A glycine in a short loop between two helices marks the binding site on the target, a helix-turn-helix transcriptional regulator from Bacillaceae. The binder is a 120-residue nanobody, numbered sequentially rather than by an antibody scheme. All structures and binding effects are computed, not measured, and may be mistaken.

Target sequence: MKKDKTLYAGEAIRRLREAQGMIQEELAHYSKLDRSFISDLERNVKTPSLSTIFKLAKGLKMEPEEVVKEIKKDNPDFDSNFEKEKDRSP

Starting nanobody: EVQLVESGGGLVQPGGSLRLSCAASGFTFSSYTMHWVRQAPGKGLEWIGRIDPGGKTKYAPSLKSLVTISRDNSKNTLYLQMNSLRAEDTATYYCVRAGLQGSKDSPDHWGQGTTVTVSS

Here is the predicted structure of the unmutated complex.
């Protein structure tokens, strides 16, 4: 089932990780996440939960809101799509 | 062609020490952060540590007192010194070059690994 509001977090996570010279295994170590899961996140196979964002932020030595801000850069139309879908209230 | 070739693995007694080498070619070694990762038989990958272009190191906390990473940029070689080896340190050890931010053609690159067996 395709999600119309899928958040594209993978490139932002990869940029933040590579900016620090980390490989996926290092981020996995400090975030306490599986490396395969980080790979899935970076490839947009999976979308991070809020809990996952907090773990990533800890691993990156960043505040969670800073991680979200970077993700937001790759999703410029996210709020626009939400506003358009508002006309179709459940 | 980017190549990373690990060497120096082998059989070692518990309590012993071993130094692994990773010979790099095909890229500007001095510009990249380099890592060591290991995989024990039947287990997942375990990050050991890294060394940045300026020589600053960072280690997994559980291994910090047992390992030392160094590099010789004039020889394009990365090193891993391991001390006080135990059976649990039996693994294949990989040299890994970190990808550069903003470069599509510079992903993380792995060597083929060298095997260390710690056996009493």
């Amino acid at each position: 089932m395709k999600k119309d509001k899928t958040l594209y977090a993978g490139e932002a996570i990869r940029r933040l990780r590579e900016a620090q010279g980390m490989i996926q295994e290092e981020l996995a170590h400090y975030s306490k996440l599986d490396r395969s899961f980080i790979s899935d996140l970076e490839r947009n196979v999976k979308t991070p939960s809020l809990s996952t964002i907090f773990k990533l932020a800890k691993g990156l030595k960043m505040e969670p809101e800073e991680v979200v801000k970077e993700i937001k850069k790759d999703n410029p139309d996210f709020d626009s799509n939400f506003e358009k879908e508002k006309d179709r209230s459940p | 062609e980017v190549q990373l070739v690990e060497s120096g693995g082998g059989l070692v007694q518990p309590g012993g020490s071993l130094r692994l080498s990773c010979a790099a070619s095909g890229f500007t070694f001095s510009s990249y952060t380099m890592h060591w990762v290991r995989q024990a038989p039947g287990k997942g990958l375990e990050w050991i540590g890294r060394i940045d272009p300026g020589g600053k190191t960072k280690y997994a906390p559980s291994l910090k007192s047992l390992v030392t990473i160094s590099r010789d940029n004039s020889k394009n070689t990365l090193y891993l010194q391991m001390n006080s080896l135990r059976a649990e340190d039996t693994a294949t050890y990989y040299c890994v070059r970190a990808g550069l931010q903003g470069s599509k053609d510079s992903p993380d690159h792995w060597g083929q690994g060298t095997t260390v067996t710690v056996s009493s």

In the starting model, target Gly21 lies against binder Thr33 and Ala98, while the framework residues Val37, Leu45, Trp47 and Trp110 gather around target Glu25. Each variant is compared with its parent, the best design up to that point.

In silico, H35F/G99Y should lower affinity sharply. Binder His35 in CDR1 hydrogen-bonds to the backbone of target Gly21 and rests against Met22, Ile23 and Glu26, while Gly99 in CDR3 grazes target Glu18. Phenylalanine cannot make that hydrogen bond, but the variant has no reliable pose and either mutation could be responsible.

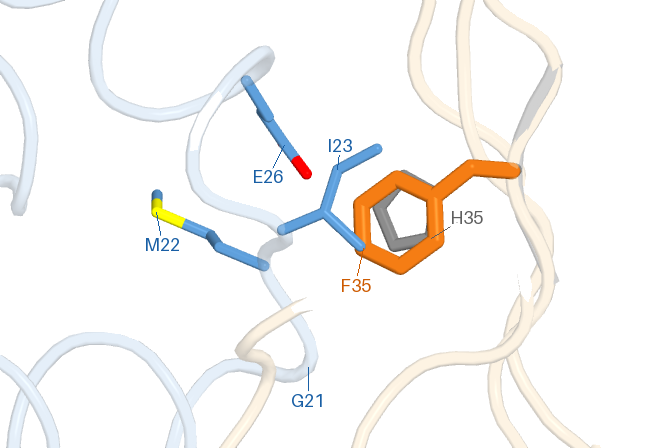
H35F is overlaid on the parent pose, with the old side chain gray, the new one orange, and target Gly21, Met22, Ile23 and Glu26 blue. In every panel, a dashed line is a polar contact in that particular model; a bond that most other predictions lack is treated as absent in the text.

Introduced into this binder, R50F/G99K is a large predicted setback. Binder Arg50 in CDR2 forms a salt bridge with target Glu26 and a hydrogen bond to the Gln20 backbone. An aromatic ring supplies neither, although lysine at position 99 may also contribute to the loss.

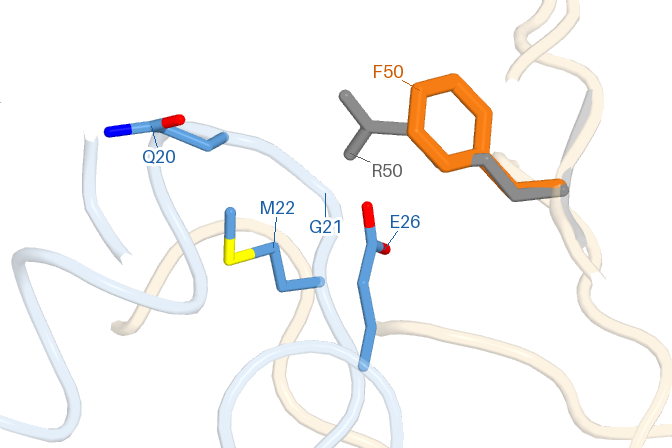
R50F is overlaid on the parent pose beside target Gln20, Gly21, Met22 and Glu26.

With V96F in place, the nanobody is expected to bind less well. Binder Val96, at the base of CDR3, sits against target Ile23. The variant cannot be placed with confidence, and the ring may be too bulky for this spot.

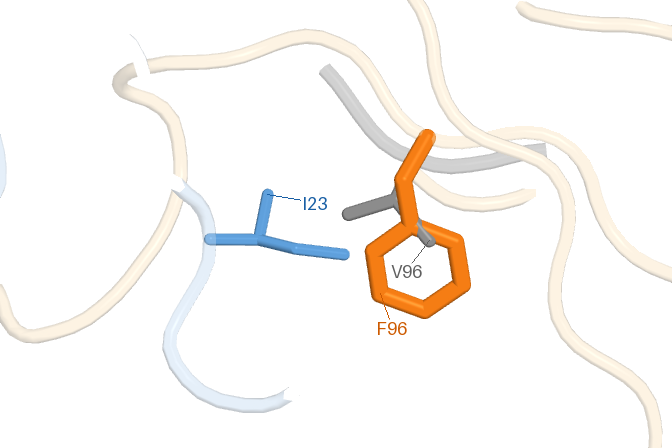
V96F is shown beside target Ile23.

The computed affinity of V96F/A98H comes out far behind the parent's. Binder Ala98 presents just a methyl group to target Gly21. The drop exceeds that of V96F alone, suggesting that histidine adds crowding where the binder approaches the loop closely.

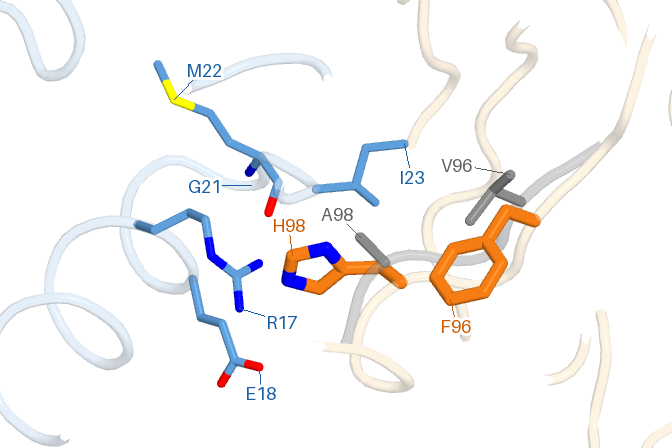
V96F/A98H is shown with target Arg17, Glu18, Gly21, Met22 and Ile23.

In silico, L100R/Q101V should raise affinity. In CDR3, Val101 keeps the contacts that glutamine makes with target Glu18 and Ala19 and adds Arg15. Arg100, like leucine, only brushes target Glu18, though its charge is complementary. Either broader packing on the helix or electrostatics could explain the gain, and both mutations carry forward.

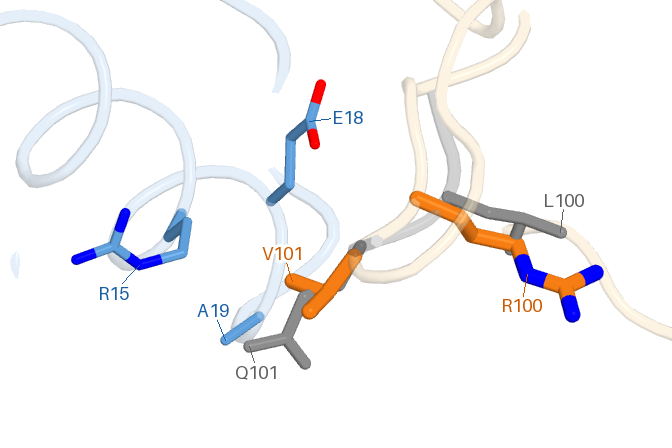
L100R/Q101V is shown with target Arg15, Glu18 and Ala19.

In the new parent, V96M/A98L is a severe setback for predicted binding. Binder Val96 meets target Ile23, and Ala98 lightly contacts the loop from Gly21 to Ile23. Both replacements are hydrophobic but longer, so the lack of a dependable pose probably reflects limited room.

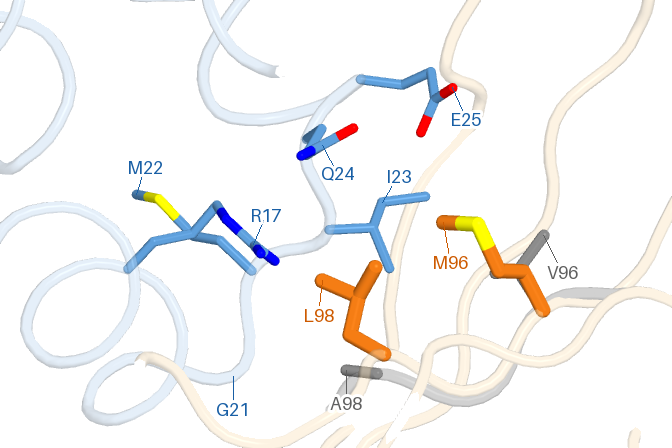
V96M/A98L is overlaid on the parent pose near target Arg17 and Gly21 through Glu25.

With H35F/D108T, modelled binding is much weaker. Binder Asp108 in CDR3 forms a salt bridge with target Arg17, lies against Ile23 and hydrogen-bonds to the Gln24 backbone. Threonine removes the charge while phenylalanine removes the His35 bond to target Gly21, and their costs cannot be separated.

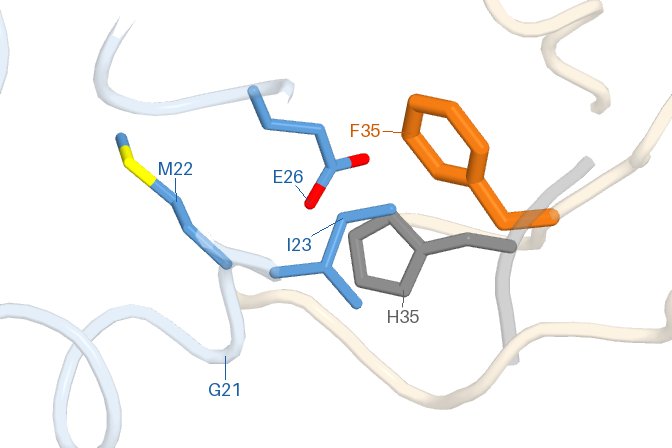
H35F is shown with target Gly21, Met22, Ile23 and Glu26.

The predicted affinity of S106D comes out about even with the parent's. Binder Ser106 in CDR3 skims target Arg14, and aspartate skims both Arg14 and Glu18. Attraction and repulsion may cancel, or the contacts may be too slight to matter. The parent is retained.

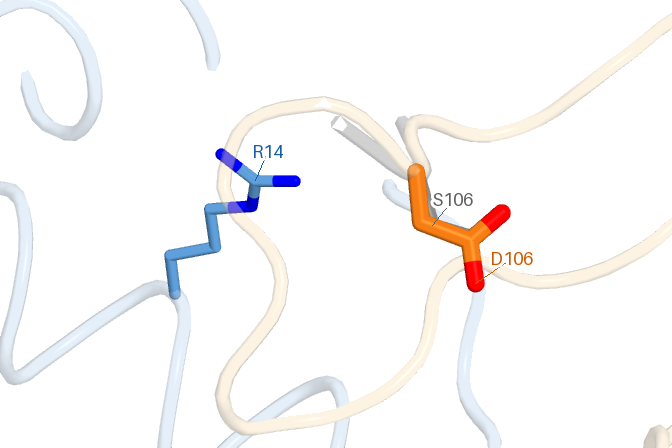
S106D is shown beside target Arg14.

In silico, R100L/S103D should leave affinity essentially unchanged. Binder position 100 stays marginal to target Glu18, while Asp103 gains a backbone hydrogen bond to target Arg14 where serine has no lasting contact. The two effects may be small or offsetting, and neither mutation is kept.

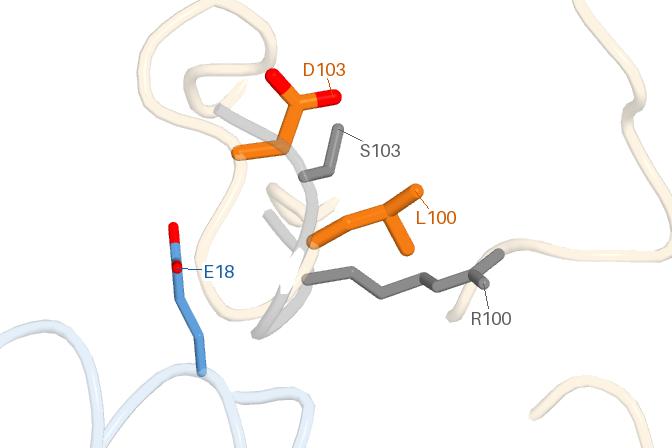
R100L/S103D is shown with target Glu18.

Introducing G99E/S106T is a major predicted setback, leaving no reliable pose. In the parent, Gly99 and Ser106 make only glancing contacts with target Glu18 and Arg14, respectively, which hardly explains the loss. Glutamate might repel Glu18 or distort CDR3, but its effect is not isolated.

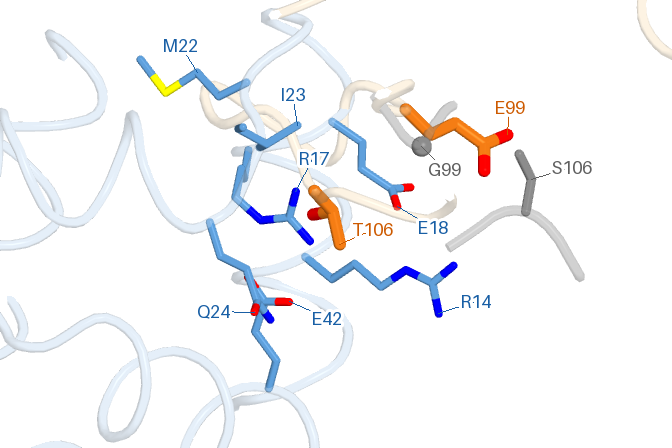
G99E/S106T is overlaid on the parent pose among target residues including Arg14, Arg17 and Glu18.

With A98G/P107N in place, the nanobody is expected to bind far worse. Binder Ala98 loses the methyl facing the target loop, and Pro107, in faint contact with target Arg14, loses its constraining ring. Reduced packing or a looser CDR3 could be the cause.

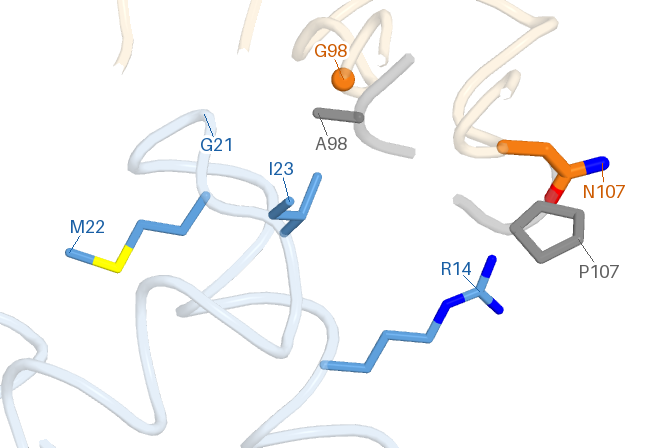
A98G/P107N is shown with target Arg14, Gly21, Met22 and Ile23.

The computed affinity of P107G comes out far ahead of the parent's. In place of proline's faint contact with target Arg14, Gly107 makes a backbone hydrogen bond to target Glu18, and binder Ser106 gains hydrogen bonds to both Arg14 and Glu18. Glycine frees a backbone amide and allows conformations that other residues disfavor, which probably lets CDR3 settle against the helix. The preceding loss may therefore stem from A98G or from asparagine itself. P107G carries forward.

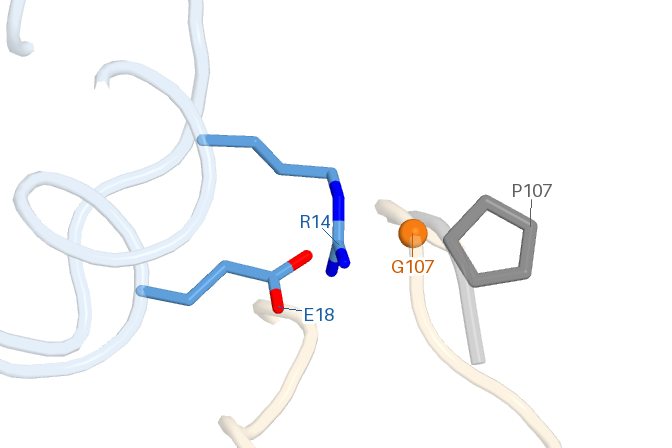
P107G is shown with target Arg14 and Glu18.

In silico, H35V/R50N should greatly reduce affinity. Valine cannot reproduce the bond from binder His35 to target Gly21, and the short, neutral asparagine cannot replace the salt bridge from Arg50 to target Glu26. The pair plausibly removes two polar anchors at once.

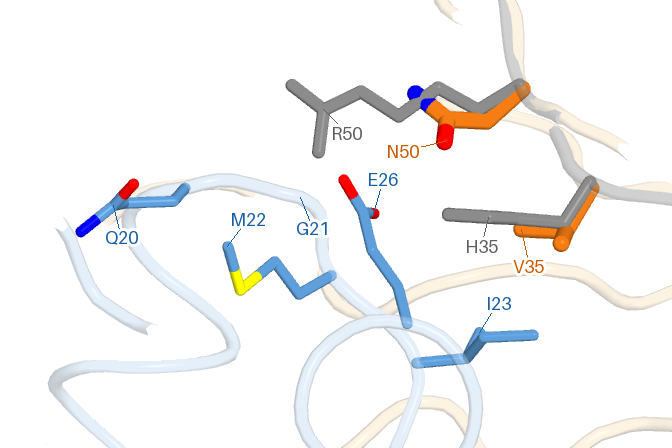
H35V/R50N is overlaid on the parent pose beside target Gln20 through Ile23 and Glu26.

Introduced alone, H35W is a large setback for predicted binding, with no trustworthy pose. Tryptophan can donate a hydrogen bond, but probably cannot fit where histidine nestles against target Met22, Ile23 and Glu26. The position appears to need compact shape as well as polarity.

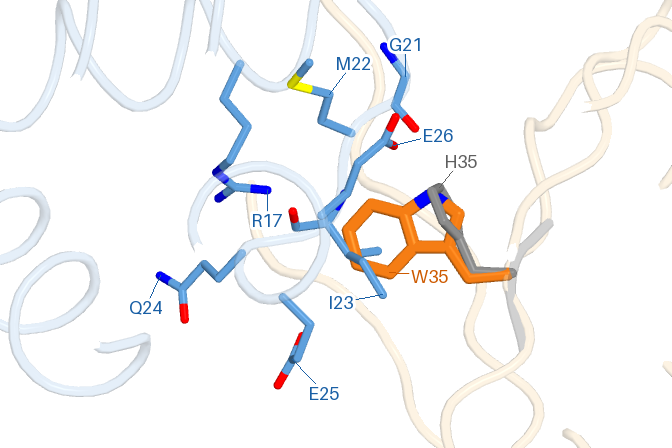
H35W is overlaid on the parent pose near target Arg17 and Gly21 through Glu26.

With A98I, modelled binding is far weaker. Binder Ala98 lies directly against target Gly21, and a branched side chain likely holds the two backbones apart. This single mutation supports the crowding inferred for histidine and leucine here.

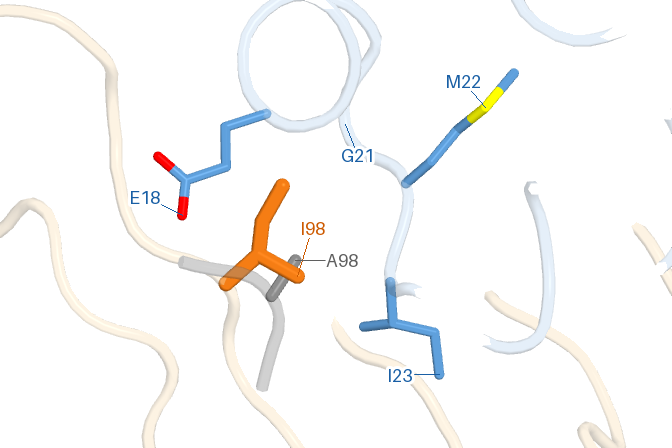
A98I is shown with target Glu18, Gly21, Met22 and Ile23.

The predicted affinity of V101Q comes out roughly level with the parent's. Binder Val101 contacts target Arg15, Glu18 and Ala19, whereas glutamine retains only Arg15. The extra packing seems to matter little in this background, which cautions against crediting valine alone for the L100R/Q101V gain. The parent stands.

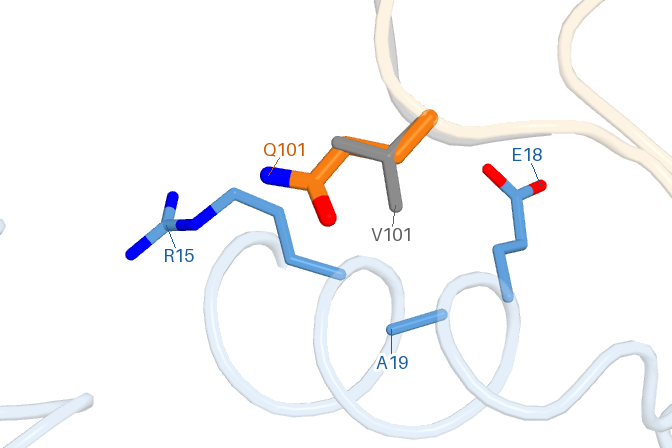
V101Q is shown with target Arg15, Glu18 and Ala19.

In silico, R50P/D108G should lower affinity steeply. The pair removes the side chains that form salt bridges with target Glu26 and Arg17 and hydrogen bonds to the Gln20 and Gln24 backbones. Those losses are a likely cause, though proline could also disturb the binder's own strand.

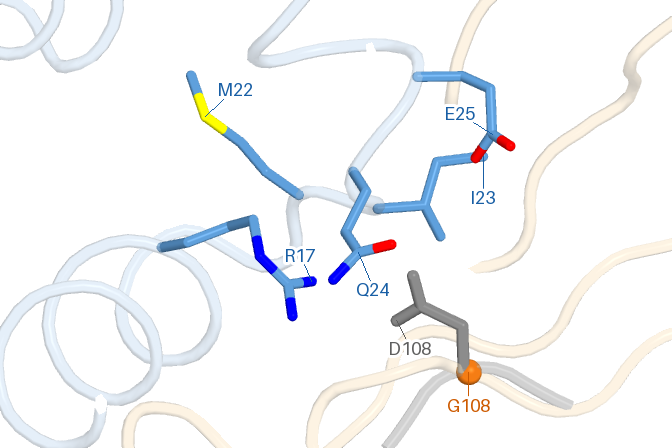
D108G is overlaid on the parent pose near target Arg17 and Met22 through Glu25.

Introducing H35L/V101M is a severe computed setback. Leucine cannot hydrogen-bond to target Gly21, and methionine replaces the valine lying on the Arg15 to Ala19 helix. Since binder position 101 tolerates glutamine, the loss of His35 is the likelier cause, though the pair does not prove it.

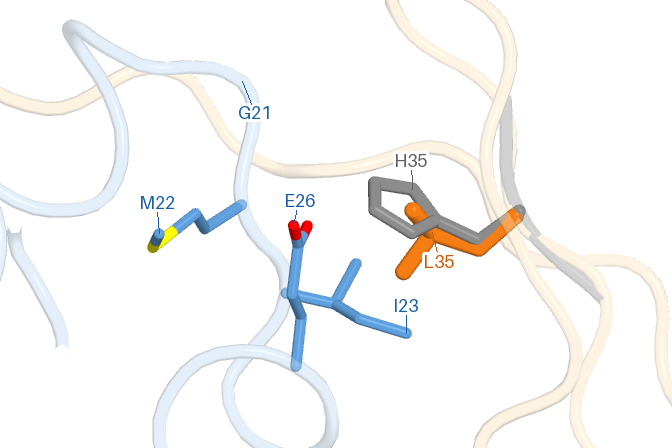
H35L is overlaid on the parent pose beside target Gly21, Met22, Ile23 and Glu26.

With K56S/V101P in place, the nanobody is predicted to bind better. Neither lysine nor serine at CDR2 position 56 contacts the target consistently. Binder Pro101 keeps target Glu18 and Ala19 but gives up Arg15, and Ser106 loses its bond to target Arg14. These contacts do not explain the gain, although proline might stiffen CDR3 in a useful shape. Both mutations are kept.

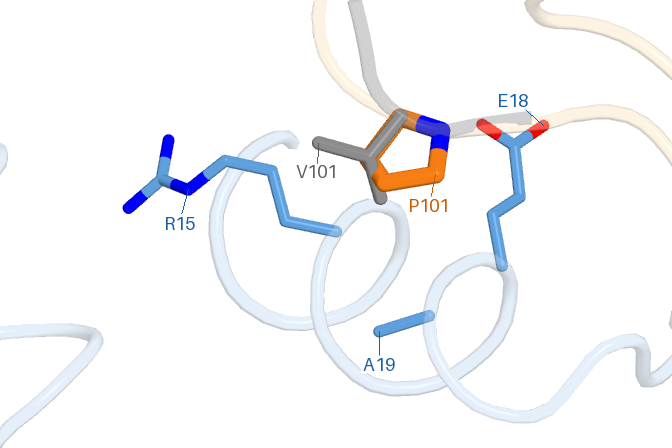
V101P is shown with target Arg15, Glu18 and Ala19.

The best design overall carries K56S/L100R/Q101P/P107G relative to the start. It has a confidently modelled interface and far better predicted binding.

Final nanobody: EVQLVESGGGLVQPGGSLRLSCAASGFTFSSYTMHWVRQAPGKGLEWIGRIDPGGSTKYAPSLKSLVTISRDNSKNTLYLQMNSLRAEDTATYYCVRAGRPGSKDSGDHWGQGTTVTVSS

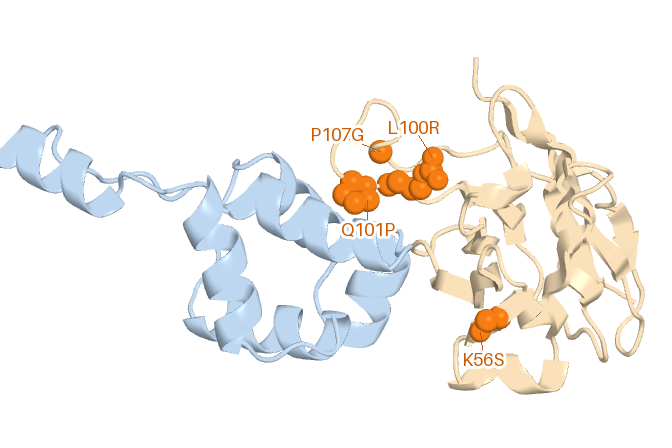
The final complex shows the target in pale blue and the binder in pale orange, with side chains that differ from the start as orange spheres.

The predictions favor a binder that holds the target's Gly21 to Ile23 loop with precisely placed polar groups: histidine at binder position 35 for the Gly21 backbone, arginine at 50 for Glu26 and the Gln20 backbone, and aspartate at 108 for Arg17 and the Gln24 backbone. Support for the latter two comes only from contacts and paired mutations. Compact binder Val96 and Ala98 suit the close approach to the loop, while the unmutated framework, notably Trp47 and Trp110, covers target Glu25.

Against the helix bearing target Glu18, the clearest predicted gain comes from glycine at binder position 107, accompanied by hydrogen bonds from its backbone and from Ser106. Binder positions 100, 101, 103 and 106 appear more tolerant of change. The models argue against added bulk at 96 or 98, replacing His35 and removing either salt bridge, and, less certainly, against a large side chain in place of Gly99.